The target was DNA-directed RNA polymerase subunit Rpo5.

Target sequence (residues cited without a prefix): MKRFAVQDHELVPEHILLTPEEAQQVLMQYGVEARHLPKIHVTDPVAKEIGAKVGDIIKIKRKSPTAKESIFYRLVID

Starting antibody Fv (heavy chain H: and light chain L:, each numbered sequentially): VH: QITLKESGPTLVKPTQTLTLTCTFSGFSLSSSYWVASWIRQPPGKALEWLALIDSSDYKFNNPSLKSRLTVTKDTSKNQVVLTMTNMDPVDTATYYCARSYDYSYFEYWGQGTLVTVSS VL: DIQMTQSPSSLSTSVGDRVTITCRASQGIWWALAWYQQKPGKAPKLLIYEADILASGVASRFSGSGSGTDFTFTISSLQPEDVATYFCQQYLFLPWTFGQGTKLEIK

Folding the sequences together gives this model.
Amino acid sequence: MKRFAVQDHELVPEHILLTPEEAQQVLMQYGVEARHLPKIHVTDPVAKEIGAKVGDIIKIKRKSPTAKESIFYRLVID
Amino acid sequence: QITLKESGPTLVKPTQTLTLTCTFSGFSLSSSYWVASWIRQPPGKALEWLALIDSSDYKFNNPSLKSRLTVTKDTSKNQVVLTMTNMDPVDTATYYCARSYDYSYFEYWGQGTLVTVSS
Amino acid sequence: DIQMTQSPSSLSTSVGDRVTITCRASQGIWWALAWYQQKPGKAPKLLIYEADILASGVASRFSGSGSGTDFTFTISSLQPEDVATYFCQQYLFLPWTFGQGTKLEIK
Repeated sequence: MKRFAVQDHELVPEHILLTPEEAQQVLMQYGVEARHLPKIHVTDPVAKEIGAKVGDIIKIKRKSPTAKESIFYRLVID
Repeated sequence: QITLKESGPTLVKPTQTLTLTCTFSGFSLSSSYWVASWIRQPPGKALEWLALIDSSDYKFNNPSLKSRLTVTKDTSKNQVVLTMTNMDPVDTATYYCARSYDYSYFEYWGQGTLVTVSS
Repeated sequence: DIQMTQSPSSLSTSVGDRVTITCRASQGIWWALAWYQQKPGKAPKLLIYEADILASGVASRFSGSGSGTDFTFTISSLQPEDVATYFCQQYLFLPWTFGQGTKLEIK
């Protein structure tokens, strides 16, 4: 949606496709199941660009305007 | 000038099914990159997130409410609908619909509708 | 589920005072935290997202800080129109959860 892009003259967040082992480590570390992750659709342009498939987990690194790094995870869905 | 408005019954008897409708204005549900949520607030108490549906029809219900919740969308009417079964007096609350751009914070909220569950 | 605990539950202070409200998450959530203002009979209004980014159109006297598990919301100089209940919300993992709220009043 236009709101996010308009108000945040941001750098594109880094999207990292996790290996199955890395994905499992994230789920274990946080004590969550994949279904508890926020979602990204496999048709999303960034998901396509990094070659993500349904069931993959993407790690997103975003820097705030104050250069603070935030980490988010997304489950790729259809 | 996106606005959301909740509509539905204000009084429901115990065991009945509640159906609430959220109507969007200034924004089309046919577009991409939106997540709509239902959130409730019992009088004088904290907000409780209930369920979501996104632009690609993915749905997730708060596990604490088990299978009582169903969320659907009707893009032709620009509406999202919550159905909640087996209502009980403890479910008395103001019910809000809210929208986010993605799986995150809520930028837009409806005004809320108070639903009272009593005999 | 991630539990969000706010402190204090209520606060009474004077116009012009600095107000500080805290929110603690039961596990690390990085910066996935928002603050909302809710006036009686109204829906919540987003003030801050990603812990420290001010939402569009929100007065500069409002600010947020913190990361991980401990977060702070500050009003630098309390105004009469700031009388409200304030809530934090985490959005790192589903289900989304809210703090129980802090009711702010003027003496």

All structures and binding outcomes described here were computed, and none was measured.

The first mutant carried L:S56D, in CDR-L2, where the serine had no lasting contact with the target. The replacement was predicted to be tolerated. The aspartate found no partner either, which probably explained the indifference, although elsewhere L:Q27 gained a hydrogen bond to the backbone of Y30. The starting design remained the reference, the best design so far, from which each mutant was made and against which it was judged.

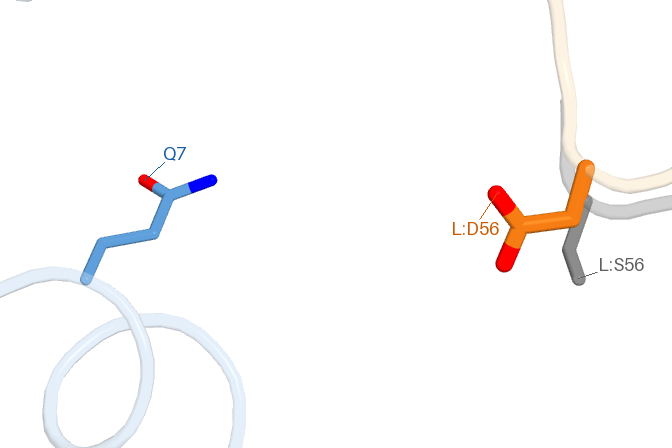
L:S56D is shown with Q7, the old side chain in gray, the new one in orange and the target in blue. Each close-up shows one of several predicted models, with close polar atoms joined by dashes; some don't hold up in repeat predictions, and the text doesn't count them.

L:W31D and L:L94Y were made together. In CDR-L1, L:W31 had rested against K68, E69 and S70, while L:L94 in CDR-L3 had touched H36 and shared a backbone hydrogen bond with it. Predicted affinity fell sharply, and the pair was dropped. No reliable binding geometry emerged. An aspartate near E69 might have been repelled, or the tyrosine might have crowded H36, but the two effects could not be separated.

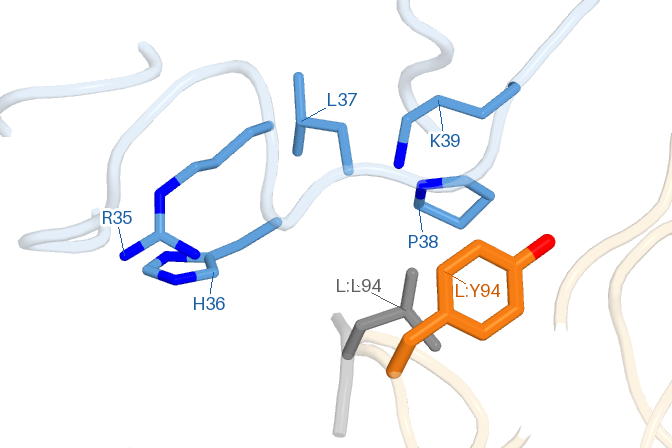
L:L94Y is shown with target residues R35, H36, L37, P38 and K39.

L:W96S replaced a CDR-L3 tryptophan that lay against P38. It was predicted to be damaging and was not kept. The mutant could not be placed on the target with certainty. Aromatic rings pair well with proline, and serine was probably too small and polar to substitute.

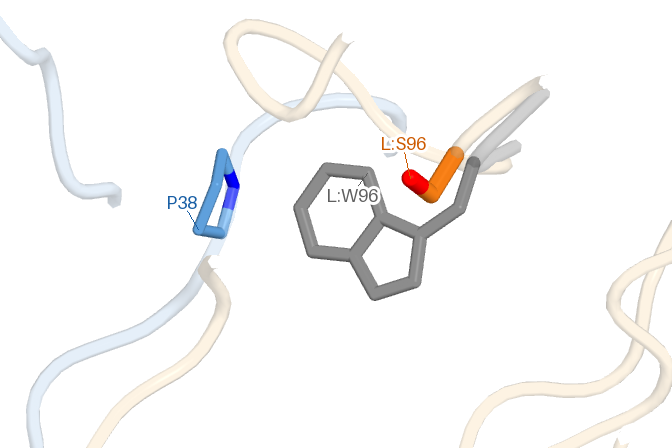
L:W96S is shown beside target residue P38.

In CDR-H3, H:R99W exchanged an arginine that had no stable partner on the target. Predicted affinity hardly moved, so the reference stood. The tryptophan also stayed unengaged, suggesting that this position contributed little directly, though nearby H:Y101 picked up a contact with R3.

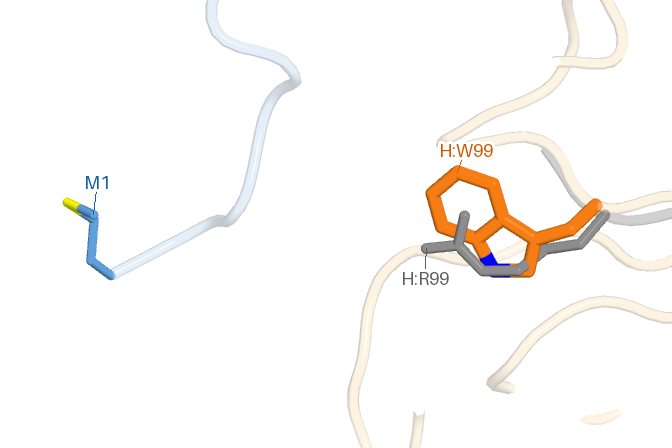
H:R99W is shown with target residue M1.

The next mutant combined H:Y58W in CDR-H2 with L:L92F in CDR-L3. The tyrosine had touched K39 and I77 and hydrogen-bonded to K39, and the leucine had touched F72. The pair was predicted to be tolerated, without benefit, and was not adopted. H:W58 kept both neighbours but lost the hydrogen bond. L:F92 met Y30 and Y73 instead of F72, which also lost its contacts with L:A32 and L:Y91. Gains and losses may have cancelled.

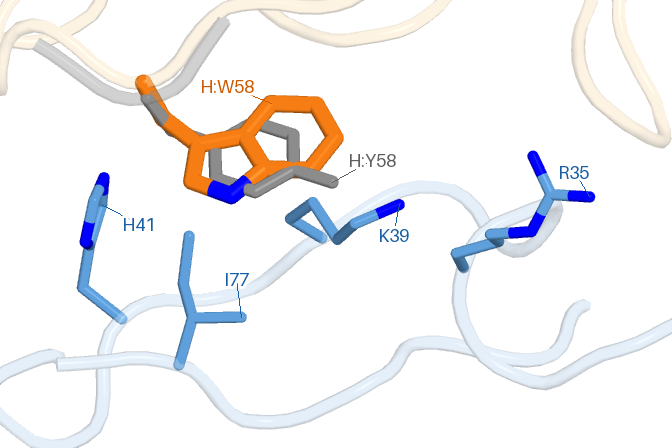
H:Y58W is shown among target residues R35, K39, H41 and I77.

H:Y103L altered a CDR-H3 tyrosine that leaned on P38 and K39. The result was a large predicted loss, and the tyrosine stayed. The modelled complex was too uncertain to read, but leucine plausibly could not match a broad, flat ring in covering the proline and the lysine's hydrocarbon stem.

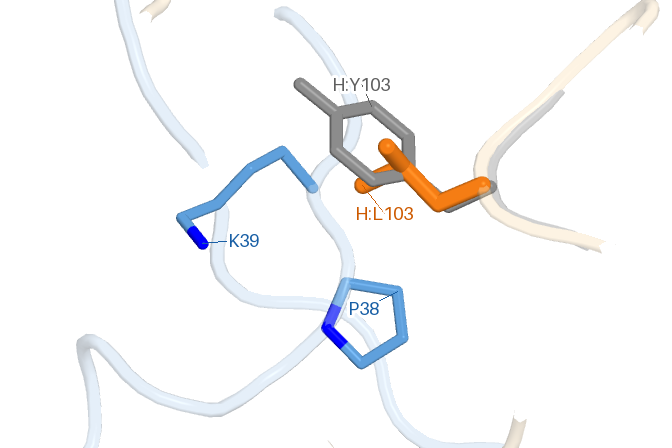
H:Y103L, laid onto the reference's pose, is shown with target residues P38 and K39.

H:D54N was paired with L:F93V. The CDR-H2 aspartate had hydrogen-bonded to H41, and the CDR-L3 phenylalanine had nestled among Y30, V32, L37 and Y73. This mutant was expected to hurt binding severely and was discarded. It gave no dependable arrangement on the target. Valine may have underfilled the hydrophobic patch, and neutral asparagine may have been a poorer partner for histidine, but neither could be blamed alone.

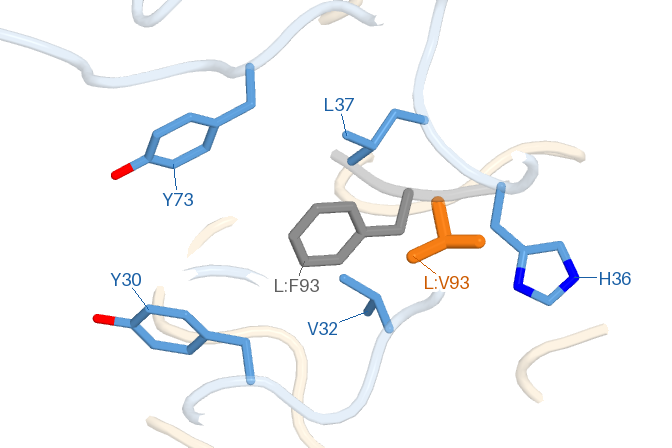
L:F93V is shown with target residues Y30, V32, H36, L37 and Y73.

L:Y91V changed a CDR-L3 tyrosine that sat against F72. It was predicted to impair binding and was set aside. The new contacts were uncertain, though a short, branched valine would probably have struggled to reach the target's ring.

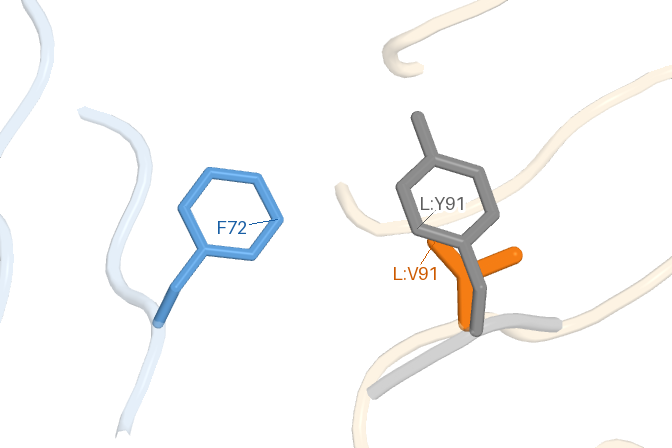
L:Y91V is shown next to target residue F72.

One position along, L:L92V shortened the leucine that also touched F72. Predicted affinity fell, leaving the reference unchanged. With no trustworthy structure, the reason could only be inferred: valine offered less reach and nonpolar surface than either leucine or the phenylalanine tried earlier.

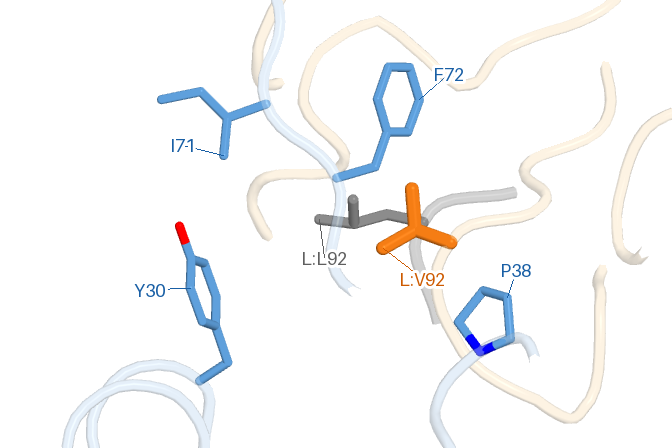
L:L92V is shown with target residues Y30, P38, I71 and F72.

H:S56K replaced a CDR-H2 serine that touched H41 and hydrogen-bonded to it. Predicted affinity rose greatly, and this mutant became the reference. The lysine lay along H41 and formed its hydrogen bond with T43 instead. H:D54 also settled against H41, while H:F60 lost contact with H36 and H:Y101 with F4. Lysine's length probably let it cover the histidine while extending its polar tip beyond.

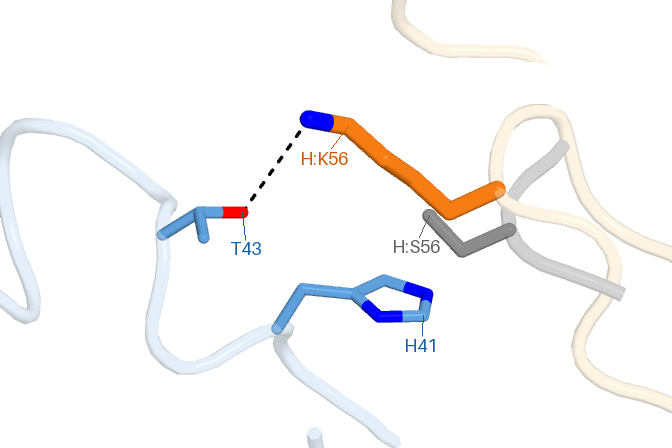
H:S56K is shown with target residues H41 and T43.

H:Y33K in CDR-H1 came with H:S104W in CDR-H3. The tyrosine had only grazed D44 and P45, and the serine had made no persistent contact. Together they were predicted to be advantageous, and both entered the reference. H:K33 formed a salt bridge with D44, and H:W104 rested on R62. Charge pairing or the contact between ring and arginine could have supplied the gain, since neither replacement was tried alone.

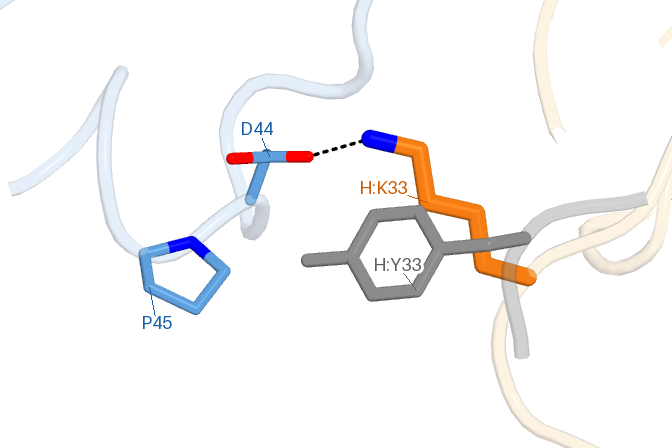
H:Y33K is shown with target residues D44 and P45.

L:E50Y replaced a CDR-L2 glutamate that had a salt bridge with R62, a backbone hydrogen bond with K68 and a contact with F72. It was expected to hurt, so the glutamate was retained. Tyrosine touched R62 and F72 and hydrogen-bonded to R62, but lacked the bond to K68. A neutral ring apparently made a poor substitute for an acid beside these basic residues.

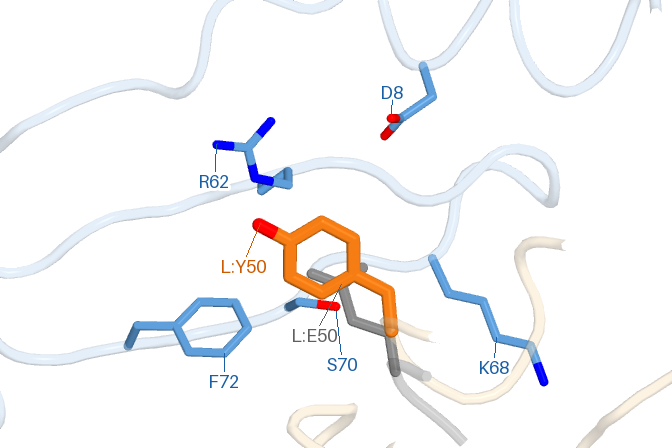
L:E50Y is shown among target residues D8, R62, K68, S70 and F72.

H:K56S restored the original CDR-H2 serine. In the current reference, the lysine touched H41 but no longer showed a bond to T43. The reversal brought a predicted loss, and lysine was kept. Serine still touched H41, while L:E50 and L:D52 lost their links to K68. Lysine's advantage therefore seemed not to depend on T43, and may have come from fuller coverage of H41 or from how the whole Fv was seated.

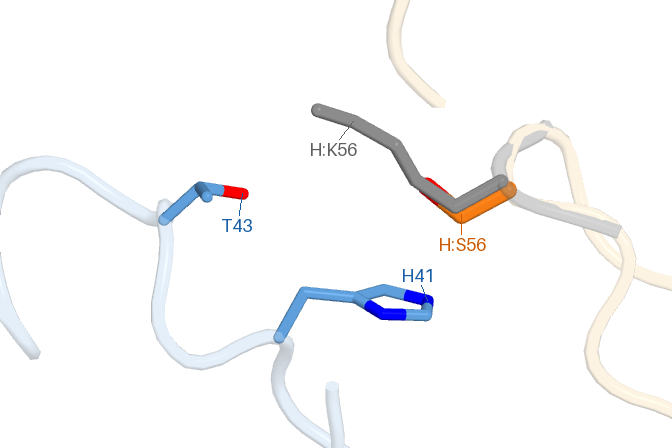
H:K56S is shown with target residues H41 and T43.

L:L92F was then made alone, replacing the CDR-L3 leucine beside F72. It was predicted to improve binding and joined the reference. The phenylalanine reached Y30 and Y73, and L:E50 traded its backbone bond with K68 for a hydrogen bond to S70. A larger ring probably suited this aromatic cluster, consistent with valine's poor showing. In the earlier pairing, H:Y58W may have masked the benefit, although the reference had also changed since then.

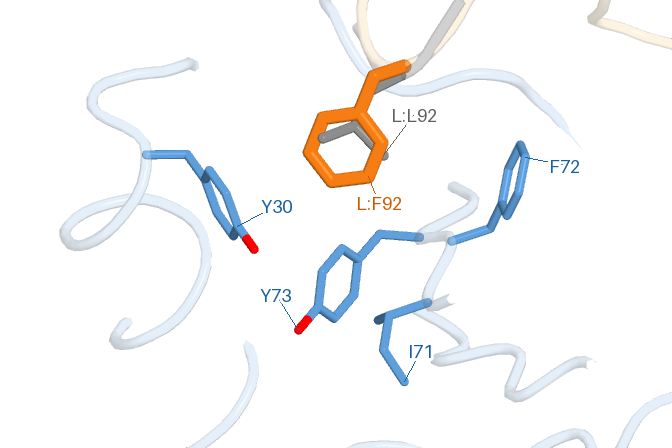
L:L92F is shown with target residues Y30, I71, F72 and Y73.

L:W31G removed the CDR-L1 side chain that lay across K68, E69 and S70. This produced a predicted gain, and the mutant became the reference. Glycine made a backbone hydrogen bond with S70, although the salt bridge between L:D52 and K68 disappeared. Its small size and flexibility may have let the loop approach the target strand, without the charge that aspartate had brought near E69.

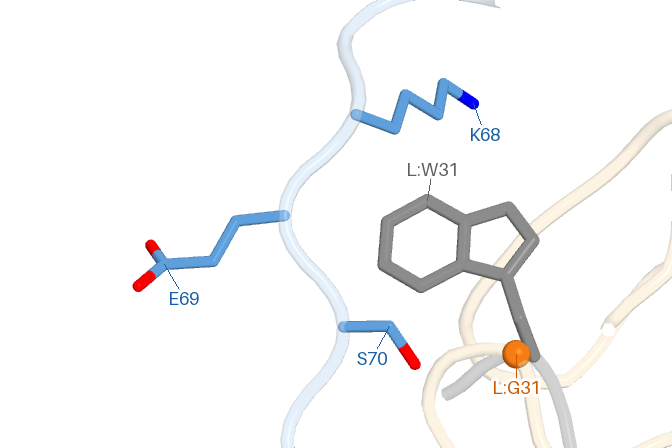
L:W31G is shown with target residues K68, E69 and S70.

L:L94A trimmed the CDR-L3 leucine that touched H36 and bonded to it backbone to backbone. The replacement was predicted to be damaging and was rejected. Alanine preserved both interactions, but H:D54 no longer pressed against H41, and L:E50 lost its bond to S70. The local contacts did not explain the loss, though leucine's bulk may have steadied the wider interface.

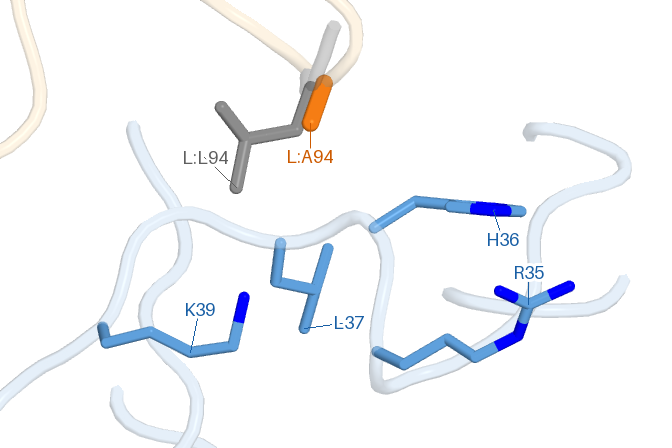
L:L94A is shown with target residues R35, H36, L37 and K39.

The best design overall carried H:Y33K, H:S56K, H:S104W, L:W31G and L:L92F. It had a confidently modelled interface and was predicted to bind far better than the start.

Its sequence: VH: QITLKESGPTLVKPTQTLTLTCTFSGFSLSSSKWVASWIRQPPGKALEWLALIDSKDYKFNNPSLKSRLTVTKDTSKNQVVLTMTNMDPVDTATYYCARSYDYWYFEYWGQGTLVTVSS VL: DIQMTQSPSSLSTSVGDRVTITCRASQGIWGALAWYQQKPGKAPKLLIYEADILASGVASRFSGSGSGTDFTFTISSLQPEDVATYFCQQYFFLPWTFGQGTKLEIK

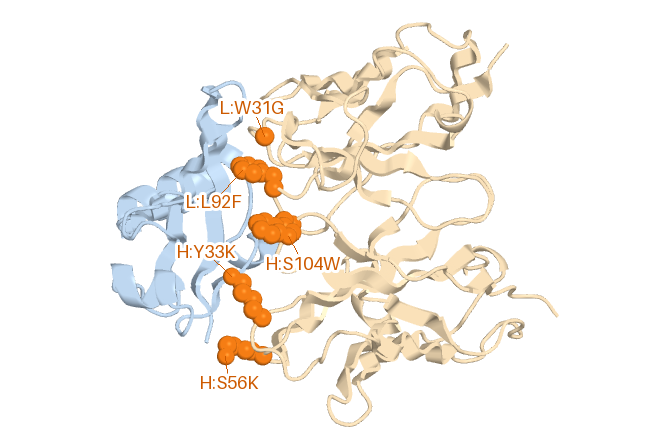
The whole final complex is shown with the target in pale blue, the binder in pale orange and the side chains that differ from the start as orange spheres.

Against Rpo5, the predictions favored a core of aromatic side chains. L:Y91, L:F92 and L:F93 covered the hydrophobic surface formed by Y30, V32, L37, F72 and Y73, while L:W96 and H:Y103 met P38. Beside them, leucine was preferred at L:94, against H36. Around that core, the predictions favored lysine at H:56 alongside H:D54 at H41, glutamate at L:50, and glycine at L:31 for a backbone bond to S70. H:K33, opposite D44, and H:W104 were supported only as a pair, and only the lysine's contact persisted in the final model.

The predictions argued against shrinking the core side chains or L:L94, and against exchanging the acid at L:50 for a ring, although the evidence for L:F93 and H:D54 came from one shared mutant. Replacements at positions without a target partner, L:56 and H:99, offered no expected benefit.